# Side-chain changes in an antibody Fv against a DUF7768 protein

The starting design was an antibody Fv modeled against a helix, strands and loops of a DUF7768 domain-containing protein from Eubacteriales.

Target: MLKKGMYYICSPLSASTKEEIQKNMLQARHYMESISQSFSCRAIAPHAYLPELLDDQSQRERSLGLAIGQVLLSWCDGLIVCGDVISSGMKKEIEAAEKKQIPIYFYRENRRGFYISTYRKQERKNEMQI

Starting design: VH: QVQLVESGGGLVKPGGSLRLSCAASGFTFSTYDMTWIRQAPGQGLEWVSYINSDGDETYYADSVKGRFTISRDNAKNSLFLQMNSLRVEDTAVYYCARYRALGRFDVWGQGTTVTVSS VL: DIQMTQSPSSLSASVGDRVTITCRASQSIMTIINWYQQKPGKAPKLLIYATDSLASGVPSRFSGSGSGTDFTLTISSLQPEDFATYYCQQFNEGSPITFGQGTRLEIK

The two are predicted to dock like this:
């Protein structure tokens, strides 16, 4: 269970088409809403909104967006990795969180809802022991 | 330079105990999660145990749970594995390794050999 | 637990060859694959992490790819120092870390 605080959503954004980028932005909003509604915390997904303000295809504006994300991450109590794949941008955010000693969590969905777990979890027994 | 050095291996009879140590240097030990990984003679790699940077989260492989205890002393840059009730199948080279995000082990020691034999 | 199956178990190749080693995971969801090289009498060395990211100091002739359950390590032009045993390793939320059984790459 997540402690009270602010959590950075780490999920895919960049893709070859605008349609795929928009799908990724909407999916990031879903993660933000699902996590914020289920826990006593605030999930933020800057990449879900920044492409409406900044041109992702402009190198200058992409650099600004990345810088904004790094500052917001440094204010967060955790980073939550979401999605089925880890993109190159996500790897950079995960490594930045590790360097800042910001806890890293994983989001997983199944038929009944979703789960949050730590990237350090090595065995199922700690979660399944009753 | 980044270095991990294991010690404390040896020959022990089944049911016996050993304590392995791992000395870290060249990096800020207290900010990294750590692991033990073993390799039986002529065999592959098996994860054994994990401890987070603060030492308050530990995990064990089912094959060693209840018998092995991982610990750390951040003031001494040291990682430990207390091995009790040793069995012949625990015979292996034991490596300490630095754990990184995405489940990777980026720095390994040279290993210490544990032989459990009657 | 997630089982990792490597193939082949061993192979012989010549300097300059292109070599491919395969690793199959028993589950596909959120599986992250790391690759290690181990020479006799030495500790393993991280080559590839997160499926396709090159670890620090690793030559660019090494590459990783794959998704779902099927992952590969490729050496584009084999060098004499590449003769070793290679292990894949999975990380998956909710499961213990496991390694493949290894692939021994030998000089022909």
């Amino acid at each position: 269970m997540l402690k009270k605080g602010m959590y950075y959503i780490c999920s895919p954004l960049s893709a070859s088409t605008k349609e795929e980028i928009q799908k990724n932005m909407l999916q990031a909003r879903h993660y933000m809403e699902s996590i914020s509604q289920s826990f006593s915390c605030r999930a933020i997904a800057p990449h879900a909104y920044l492409p409406e303000l900044l041109d992702d295809q402009s190198q200058r504006e992409r650099s600004l967006g990345l810088a904004i994300g790094q500052v917001l991450l440094s204010w967060c109590d955790g980073l939550i990795v979401c999605g089925d794949v880890i993109s190159s941008g996500m790897k950079k955010e995960i490594e930045a969180a590790e360097k800042k000693q910001i806890p890293i969590y994983f989001y997983r969905e199944n038929r009944r809802g979703f789960y949050i777990s730590t990237y350090r979890k090595q065995e199922r027994k700690n979660e399944m022991q009753i | 330079q980044v270095q991990l050095v294991e010690s404390g291996g040896g020959l022990v009879k089944p049911g016996g105990s050993l304590r392995l140590s791992c000395a870290a240097s060249g990096f800020t030990f207290s900010t990294y999660d750590m692991t033990w990984i073993r390799q039986a003679p002529g065999q592959g790699l098996e994860w054994v145990s994990y401890i987070n940077s603060d030492g308050d989260e530990t995990y064990y492989a089912d094959s060693v749970k209840g018998r092995f205890t991982i610990s750390r002393d951040n003031a001494k840059n040291s990682l430990f594995l207390q091995m009790n009730s040793l069995r012949v199948e625990d015979t292996a080279v034991y490596y300490c390794a630095r754990y990184r995000a995405l489940g990777r082990f980026d720095v390994w020691g040279q290993g210490t050999t544990v032989t459990v034999s009657s | 637990d997630i089982q990792m199956t490597q193939s082949p178990s061993s192979l012989s190749a010549s300097v300059g060859d292109r070599v491919t080693i395969t690793c199959r995971a028993s589950q596909s969801i959120m599986t992250i694959i790391n690759w290690y090289q181990q020479k006799p009498g030495k500790a393993p060395k991280l080559l590839i992490y997160a499926t396709d990211s090159l670890a620090s100091g690793v030559p660019s002739r090494f590459s990783g790819s794959g998704s779902g359950t099927d992952f590969t390590l490729t050496i584009s032009s084999l060098q004499p120092e590449d003769f070793a045993t290679y292990y894949c390793q999975q990380f998956n939320e909710g499961s213990p870390i496991t390694f493949g059984q290894g692939t021994r790459l030998e000089i022909k």

Numbering is sequential along each chain. Heavy-chain CDR-H3 and light-chain CDR-L2 met the target helix from Lys91 to Glu98, while light-chain CDR-L3 lay across target Phe106, Arg108 and Tyr119. Every structure was computed, and every binding outcome was predicted from a modeled interface, not measured.

## 1. Heavy-chain 31 and light-chain 95

This mutant had tryptophan in place of heavy-chain Thr31, which touched target Gln101, and threonine in place of light-chain Ser95, which grazed target Lys121 and Gln122. One would expect it to bind about as tightly as the start, which remained the working design. Tryptophan still met Gln101 and threonine stayed peripheral, apparently adding little.

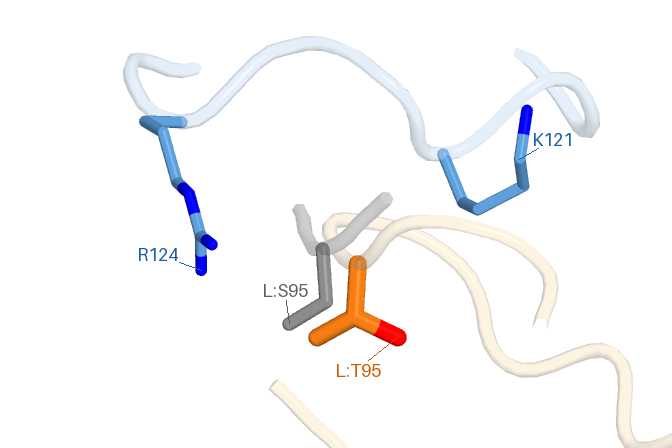
Light-chain Ser95 (old, gray) and threonine (new, orange) beside target Lys121 and Arg124 (blue). Here and below, any dashes link polar atoms that lie close in one sampled model; the text follows the consensus of the predictions, so the two can differ.

## 2. Light-chain 95 and 96

Proline stood in place of light-chain Ser95, and arginine in place of light-chain Pro96, which rested on target Gln122. The prediction was neither gain nor loss, so neither was kept. Proline brushed target Tyr119 and Lys121, while arginine found no steady partner, suggesting a tolerant edge.

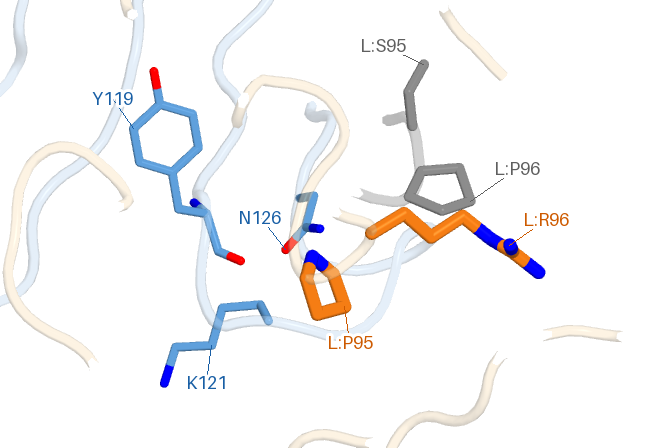
Light-chain Pro95 and Arg96 near target Tyr119, Lys121 and Asn126, with the old binder superposed on the new pose.

## 3. Light-chain 49 and 53

Arginine replaced light-chain Tyr49, which hydrogen-bonded to target Glu95, and threonine replaced light-chain Ser53, which skimmed target Lys91. Modeling suggested looser binding, and both were discarded. No reliable pose emerged to explain why, although arginine's charge might have seemed suited to Glu95.

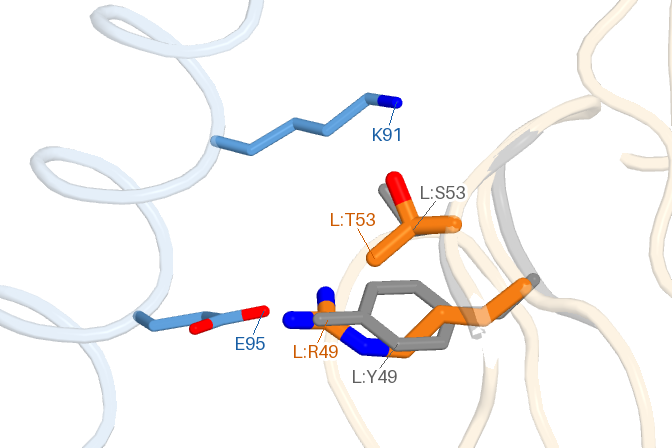
Light-chain Arg49 and Thr53, superposed on the earlier pose, near target Lys91 and Glu95.

## 4. Light-chain 93

Proline stood in place of light-chain Glu93, which touched target Phe106, hydrogen-bonded to Ser117 and formed salt bridges with Arg108 and Lys121. One would expect far tighter binding, and this became the working design. Proline retained only Phe106, while the pose shifted and light-chain Asn92 hydrogen-bonded to target Arg108. A stiffer loop and a nonpolar ring against phenylalanine may have outweighed the solvent-accessible charges.

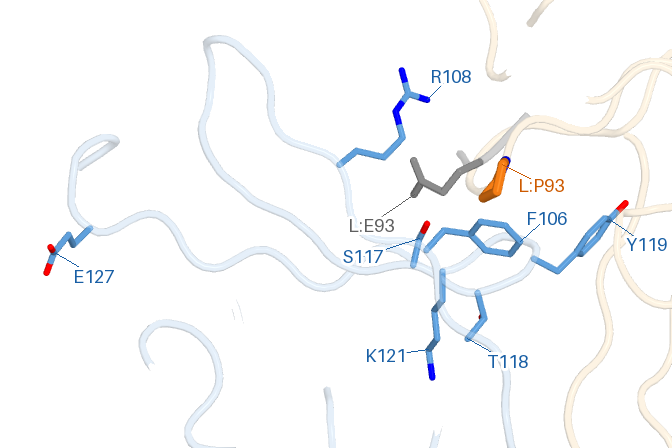
Proline replacing light-chain Glu93 among target Phe106, Arg108, Ser117 and Lys121.

## 5. Heavy-chain 100 and 104

Glutamate replaced heavy-chain Arg100, salt-bridged to target Glu98, and glycine replaced heavy-chain Arg104, which grazed target Glu95 and Glu98. The mutant was dropped, its predicted binding far worse. It could not be placed confidently; a more negative loop was plausibly repelled by these glutamates.

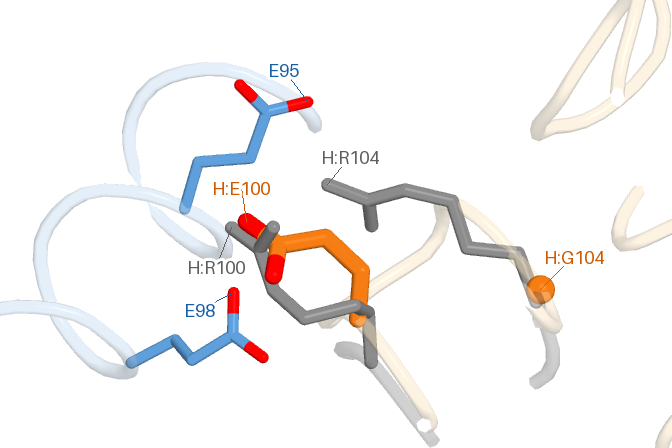
Heavy-chain Glu100 and Gly104, superposed on the earlier pose, near target Glu95 and Glu98.

## 6. Light-chain 91

Valine stood in place of light-chain Phe91, which lay against target Phe106 and Tyr119. The model suggested essentially unchanged binding, and phenylalanine stayed. Valine reached only Tyr119, but new heavy-chain hydrogen bonds to target Tyr119 and Arg120 perhaps compensated.

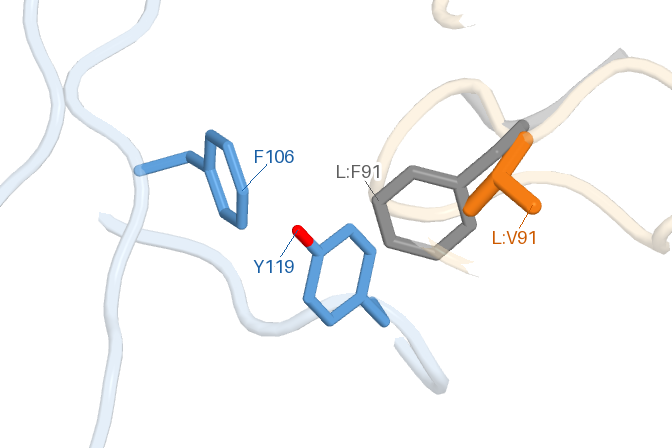
Valine replacing light-chain Phe91 beside target Phe106 and Tyr119.

## 7. Light-chain 31 and 32

Isoleucine replaced light-chain Thr31, hydrogen-bonded to the backbone of target Asp84, and asparagine replaced light-chain Ile32, which touched target Ile86. One would expect weaker binding, so neither was retained. In a shifted pose, isoleucine left Asp84 for target Ser87 and Lys91, while asparagine set a polar amide against Ile86. Either could have been costly.

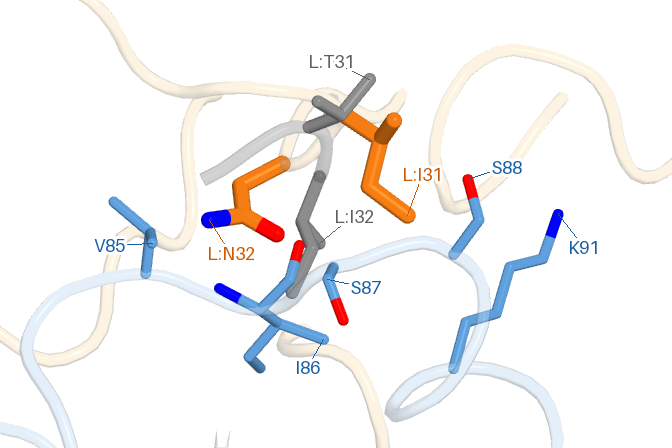
Light-chain Ile31 and Asn32 near target Ile86, Ser87 and Lys91, with the old binder superposed on the new pose.

## 8. Heavy-chain 50 and 100

Phenylalanine stood in place of heavy-chain Tyr50, then against target Tyr119, and methionine in place of heavy-chain Arg100, the partner of target Glu98. The mutant was set aside, predicted to bind worse. The pose moved, and phenylalanine met target Arg120 and Gln122. Methionine touched Glu98 without a salt bridge, a likely contributor.

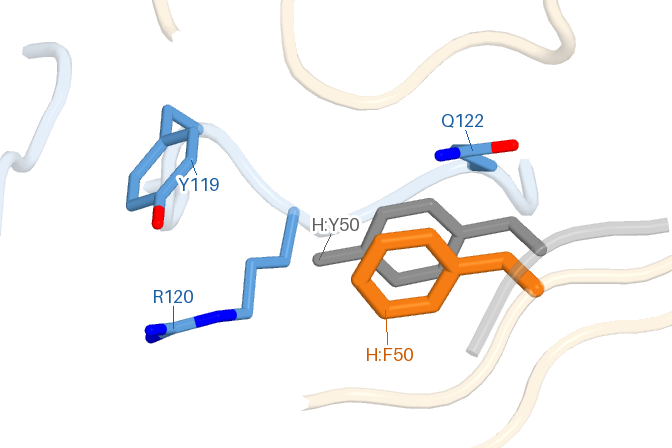
Phenylalanine replacing heavy-chain Tyr50 near target Tyr119, Arg120 and Gln122.

## 9. Heavy-chain 102

Glycine stood in place of heavy-chain Leu102, which rested on target Ile94. Modeling suggested much looser binding, and leucine stayed. No dependable pose remained, probably because glycine removed a hydrophobic anchor and made the loop more flexible.

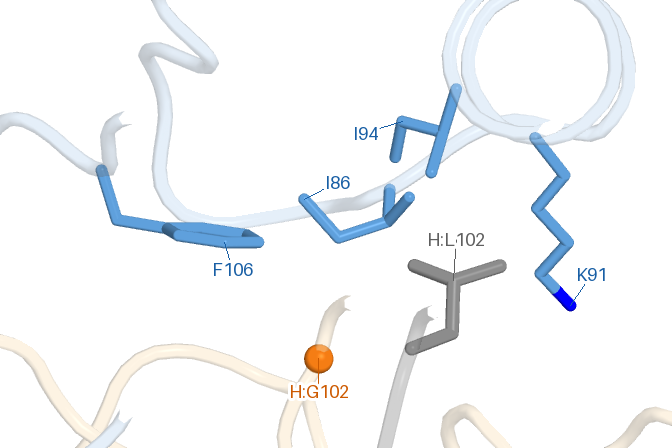
Glycine replacing heavy-chain Leu102 near target Ile86, Lys91, Ile94 and Phe106.

## 10. Heavy-chain 102 and light-chain 92

Phenylalanine replaced heavy-chain Leu102, on target Ile94, and aspartate replaced light-chain Asn92, hydrogen-bonded to target Arg108. One would expect tighter binding, and both entered the working design. In a shifted pose, phenylalanine spanned target Lys91, Ile94 and Glu95, aspartate formed a salt bridge with Arg108, and heavy-chain Asp33 regained its bridge to target Arg120. Broader packing and charge pairing may both have helped.

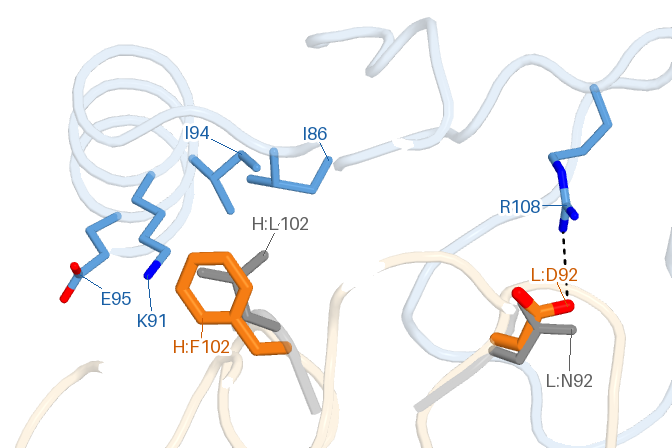
Heavy-chain Phe102 and light-chain Asp92 with target Lys91, Ile94, Glu95 and Arg108.

## 11. Light-chain 32 and 49

Threonine stood in place of light-chain Ile32, on target Ile86, and asparagine in place of light-chain Tyr49, on target Glu95. The mutant was dropped, with far worse predicted binding. Its placement was uncertain, but these smaller polar residues presumably lacked the original reach and nonpolar surface.

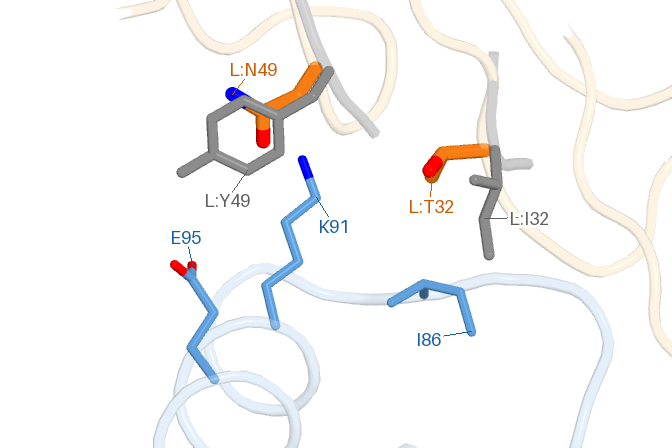
Light-chain Thr32 and Asn49, superposed on the earlier pose, near target Ile86, Lys91 and Glu95.

## 12. Heavy-chain 102 and light-chain 94

Isoleucine replaced heavy-chain Phe102, on the target helix, and asparagine replaced light-chain Gly94, which shared a backbone hydrogen bond with target Arg124. The model suggested looser binding, and neither was kept. Isoleucine met target Ile94 and Phe106, while asparagine bonded to target Tyr115. Reduced helix coverage or the lost backbone bond could explain this.

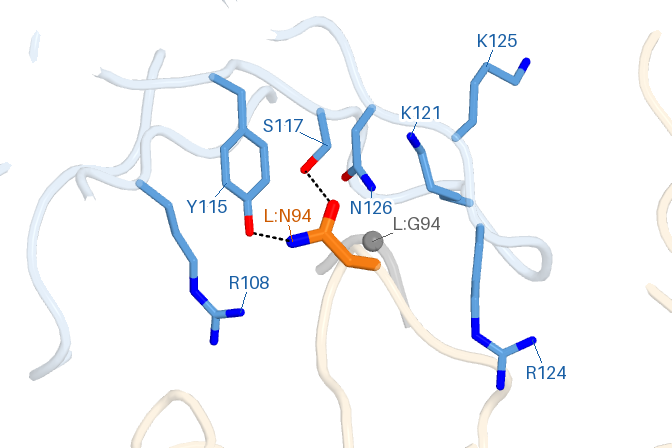
Asparagine replacing light-chain Gly94 near target Tyr115 and Arg124.

## 13. Heavy-chain 33 and light-chain 92

Valine replaced heavy-chain Asp33 and asparagine replaced light-chain Asp92, the salt-bridge partners of target Arg120 and Arg108, respectively. One would expect weaker binding, so both aspartates stayed. The pose shifted, with valine merely brushing target Tyr119 and asparagine brushing Arg108, consistent with these arginines favoring acidic partners.

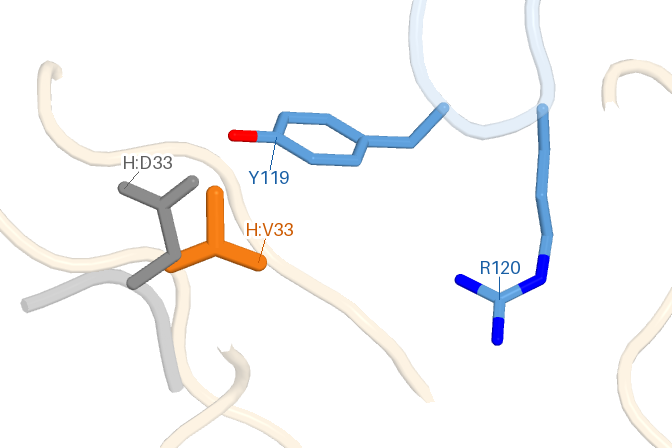
Valine replacing heavy-chain Asp33 near target Tyr119 and Arg120.

## 14. Light-chain 50 and 95

Serine replaced light-chain Ala50, which lay against target Lys91 and hydrogen-bonded to it through the backbone, and alanine replaced light-chain Ser95, which grazed target Gln122 and Arg124. The mutant was discarded, predicted to bind worse. Serine preserved the Lys91 interactions and alanine still grazed Gln122, so the contacts offered no clear explanation.

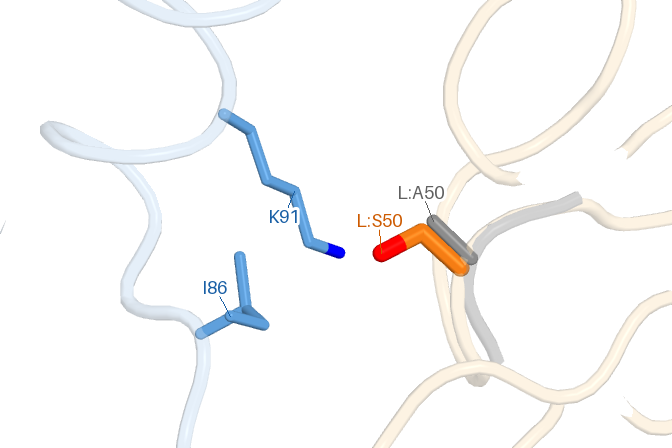
Serine replacing light-chain Ala50 beside target Ile86 and Lys91.

## 15. Heavy-chain 100 and light-chain 95

Valine stood in place of heavy-chain Arg100, paired with target Glu98, and asparagine in place of the peripheral light-chain Ser95. The model suggested looser binding, and neither was adopted. Valine scarcely reached Glu98, and asparagine skimmed target Gln122. Heavy-chain Arg104 took over the salt bridge, apparently without fully compensating.

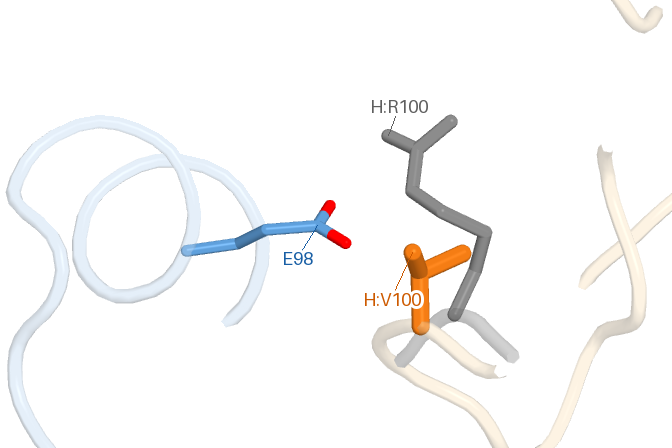
Valine replacing heavy-chain Arg100 beside target Glu98.

## 16. Heavy-chain 100 and light-chain 92

Proline replaced heavy-chain Arg100 and isoleucine replaced light-chain Asp92, the partners of target Glu98 and Arg108. One would expect far weaker binding, and the working design stood. Both new residues made only glancing contact in a shifted pose. Losing their salt bridges, and that of heavy-chain Asp33, probably outweighed heavy-chain Arg104 pairing with Glu98.

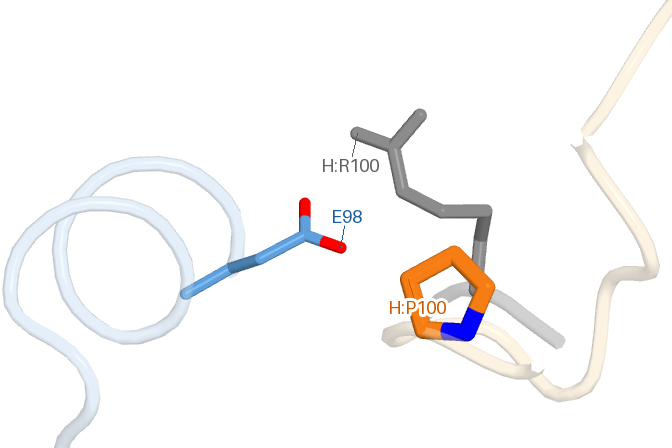
Proline replacing heavy-chain Arg100 beside target Glu98.

## 17. Heavy-chain 50 and light-chain 31

Proline stood in place of heavy-chain Tyr50, then on target Arg120 and Gln122, and glutamate in place of light-chain Thr31, backbone-bonded to target Asp84. The mutant was kept, predicted to bind better. Glutamate preserved the backbone bond, proline met target Tyr119 and Arg120, and the shifted pose brought heavy-chain Asp33 and Trp47 onto Tyr119. Proline may have made room for that ring, although neither change was tested alone.

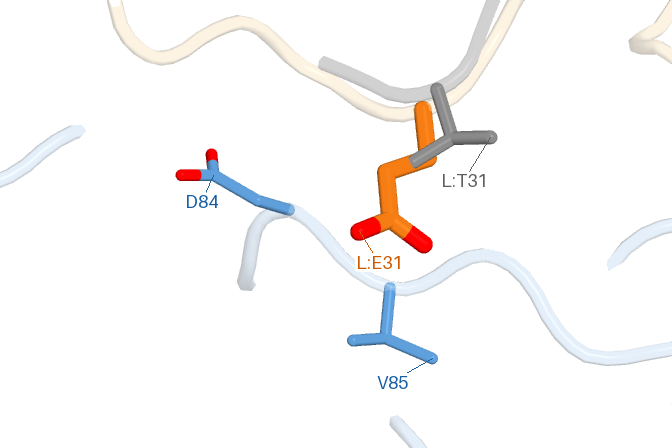
Glutamate replacing light-chain Thr31 beside target Asp84 and Val85.

## The resulting design and the target's preferences

Mutant 17 was the best overall, predicted to bind far better than the start. It carried heavy-chain Pro50 and Phe102 with light-chain Glu31, Asp92 and Pro93.

Final design: VH: QVQLVESGGGLVKPGGSLRLSCAASGFTFSTYDMTWIRQAPGQGLEWVSPINSDGDETYYADSVKGRFTISRDNAKNSLFLQMNSLRVEDTAVYYCARYRAFGRFDVWGQGTTVTVSS VL: DIQMTQSPSSLSASVGDRVTITCRASQSIMEIINWYQQKPGKAPKLLIYATDSLASGVPSRFSGSGSGTDFTLTISSLQPEDFATYYCQQFDPGSPITFGQGTRLEIK

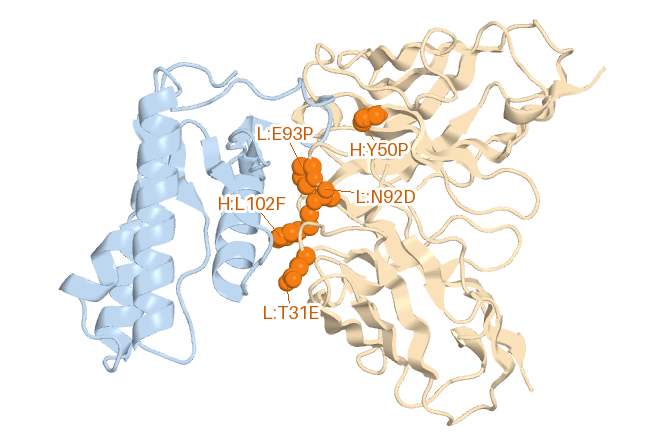
The final complex, with the target pale blue, the binder pale orange and the changed side chains as orange spheres.

Along the target helix, the predictions favored a large hydrophobic residue at heavy-chain 102 over Ile94, arginine at heavy-chain 100 opposite Glu98, and light-chain Tyr49 beside Glu95. They favored nonpolar partners for target Phe106 and Ile86, namely light-chain Pro93, the only improvement isolated, and Ile32. Acids at heavy-chain 33 and light-chain 92 appeared to suit target Arg120 and Arg108, and a compact residue at heavy-chain 50 to suit target Tyr119.

The predictions disfavored glycine at heavy-chain 102 and, on the less direct evidence of paired changes, neutralizing or reversing those charges and placing polar residues at light-chain 32. Yet a salt bridge alone did not make a residue worth keeping, as light-chain Glu93 showed.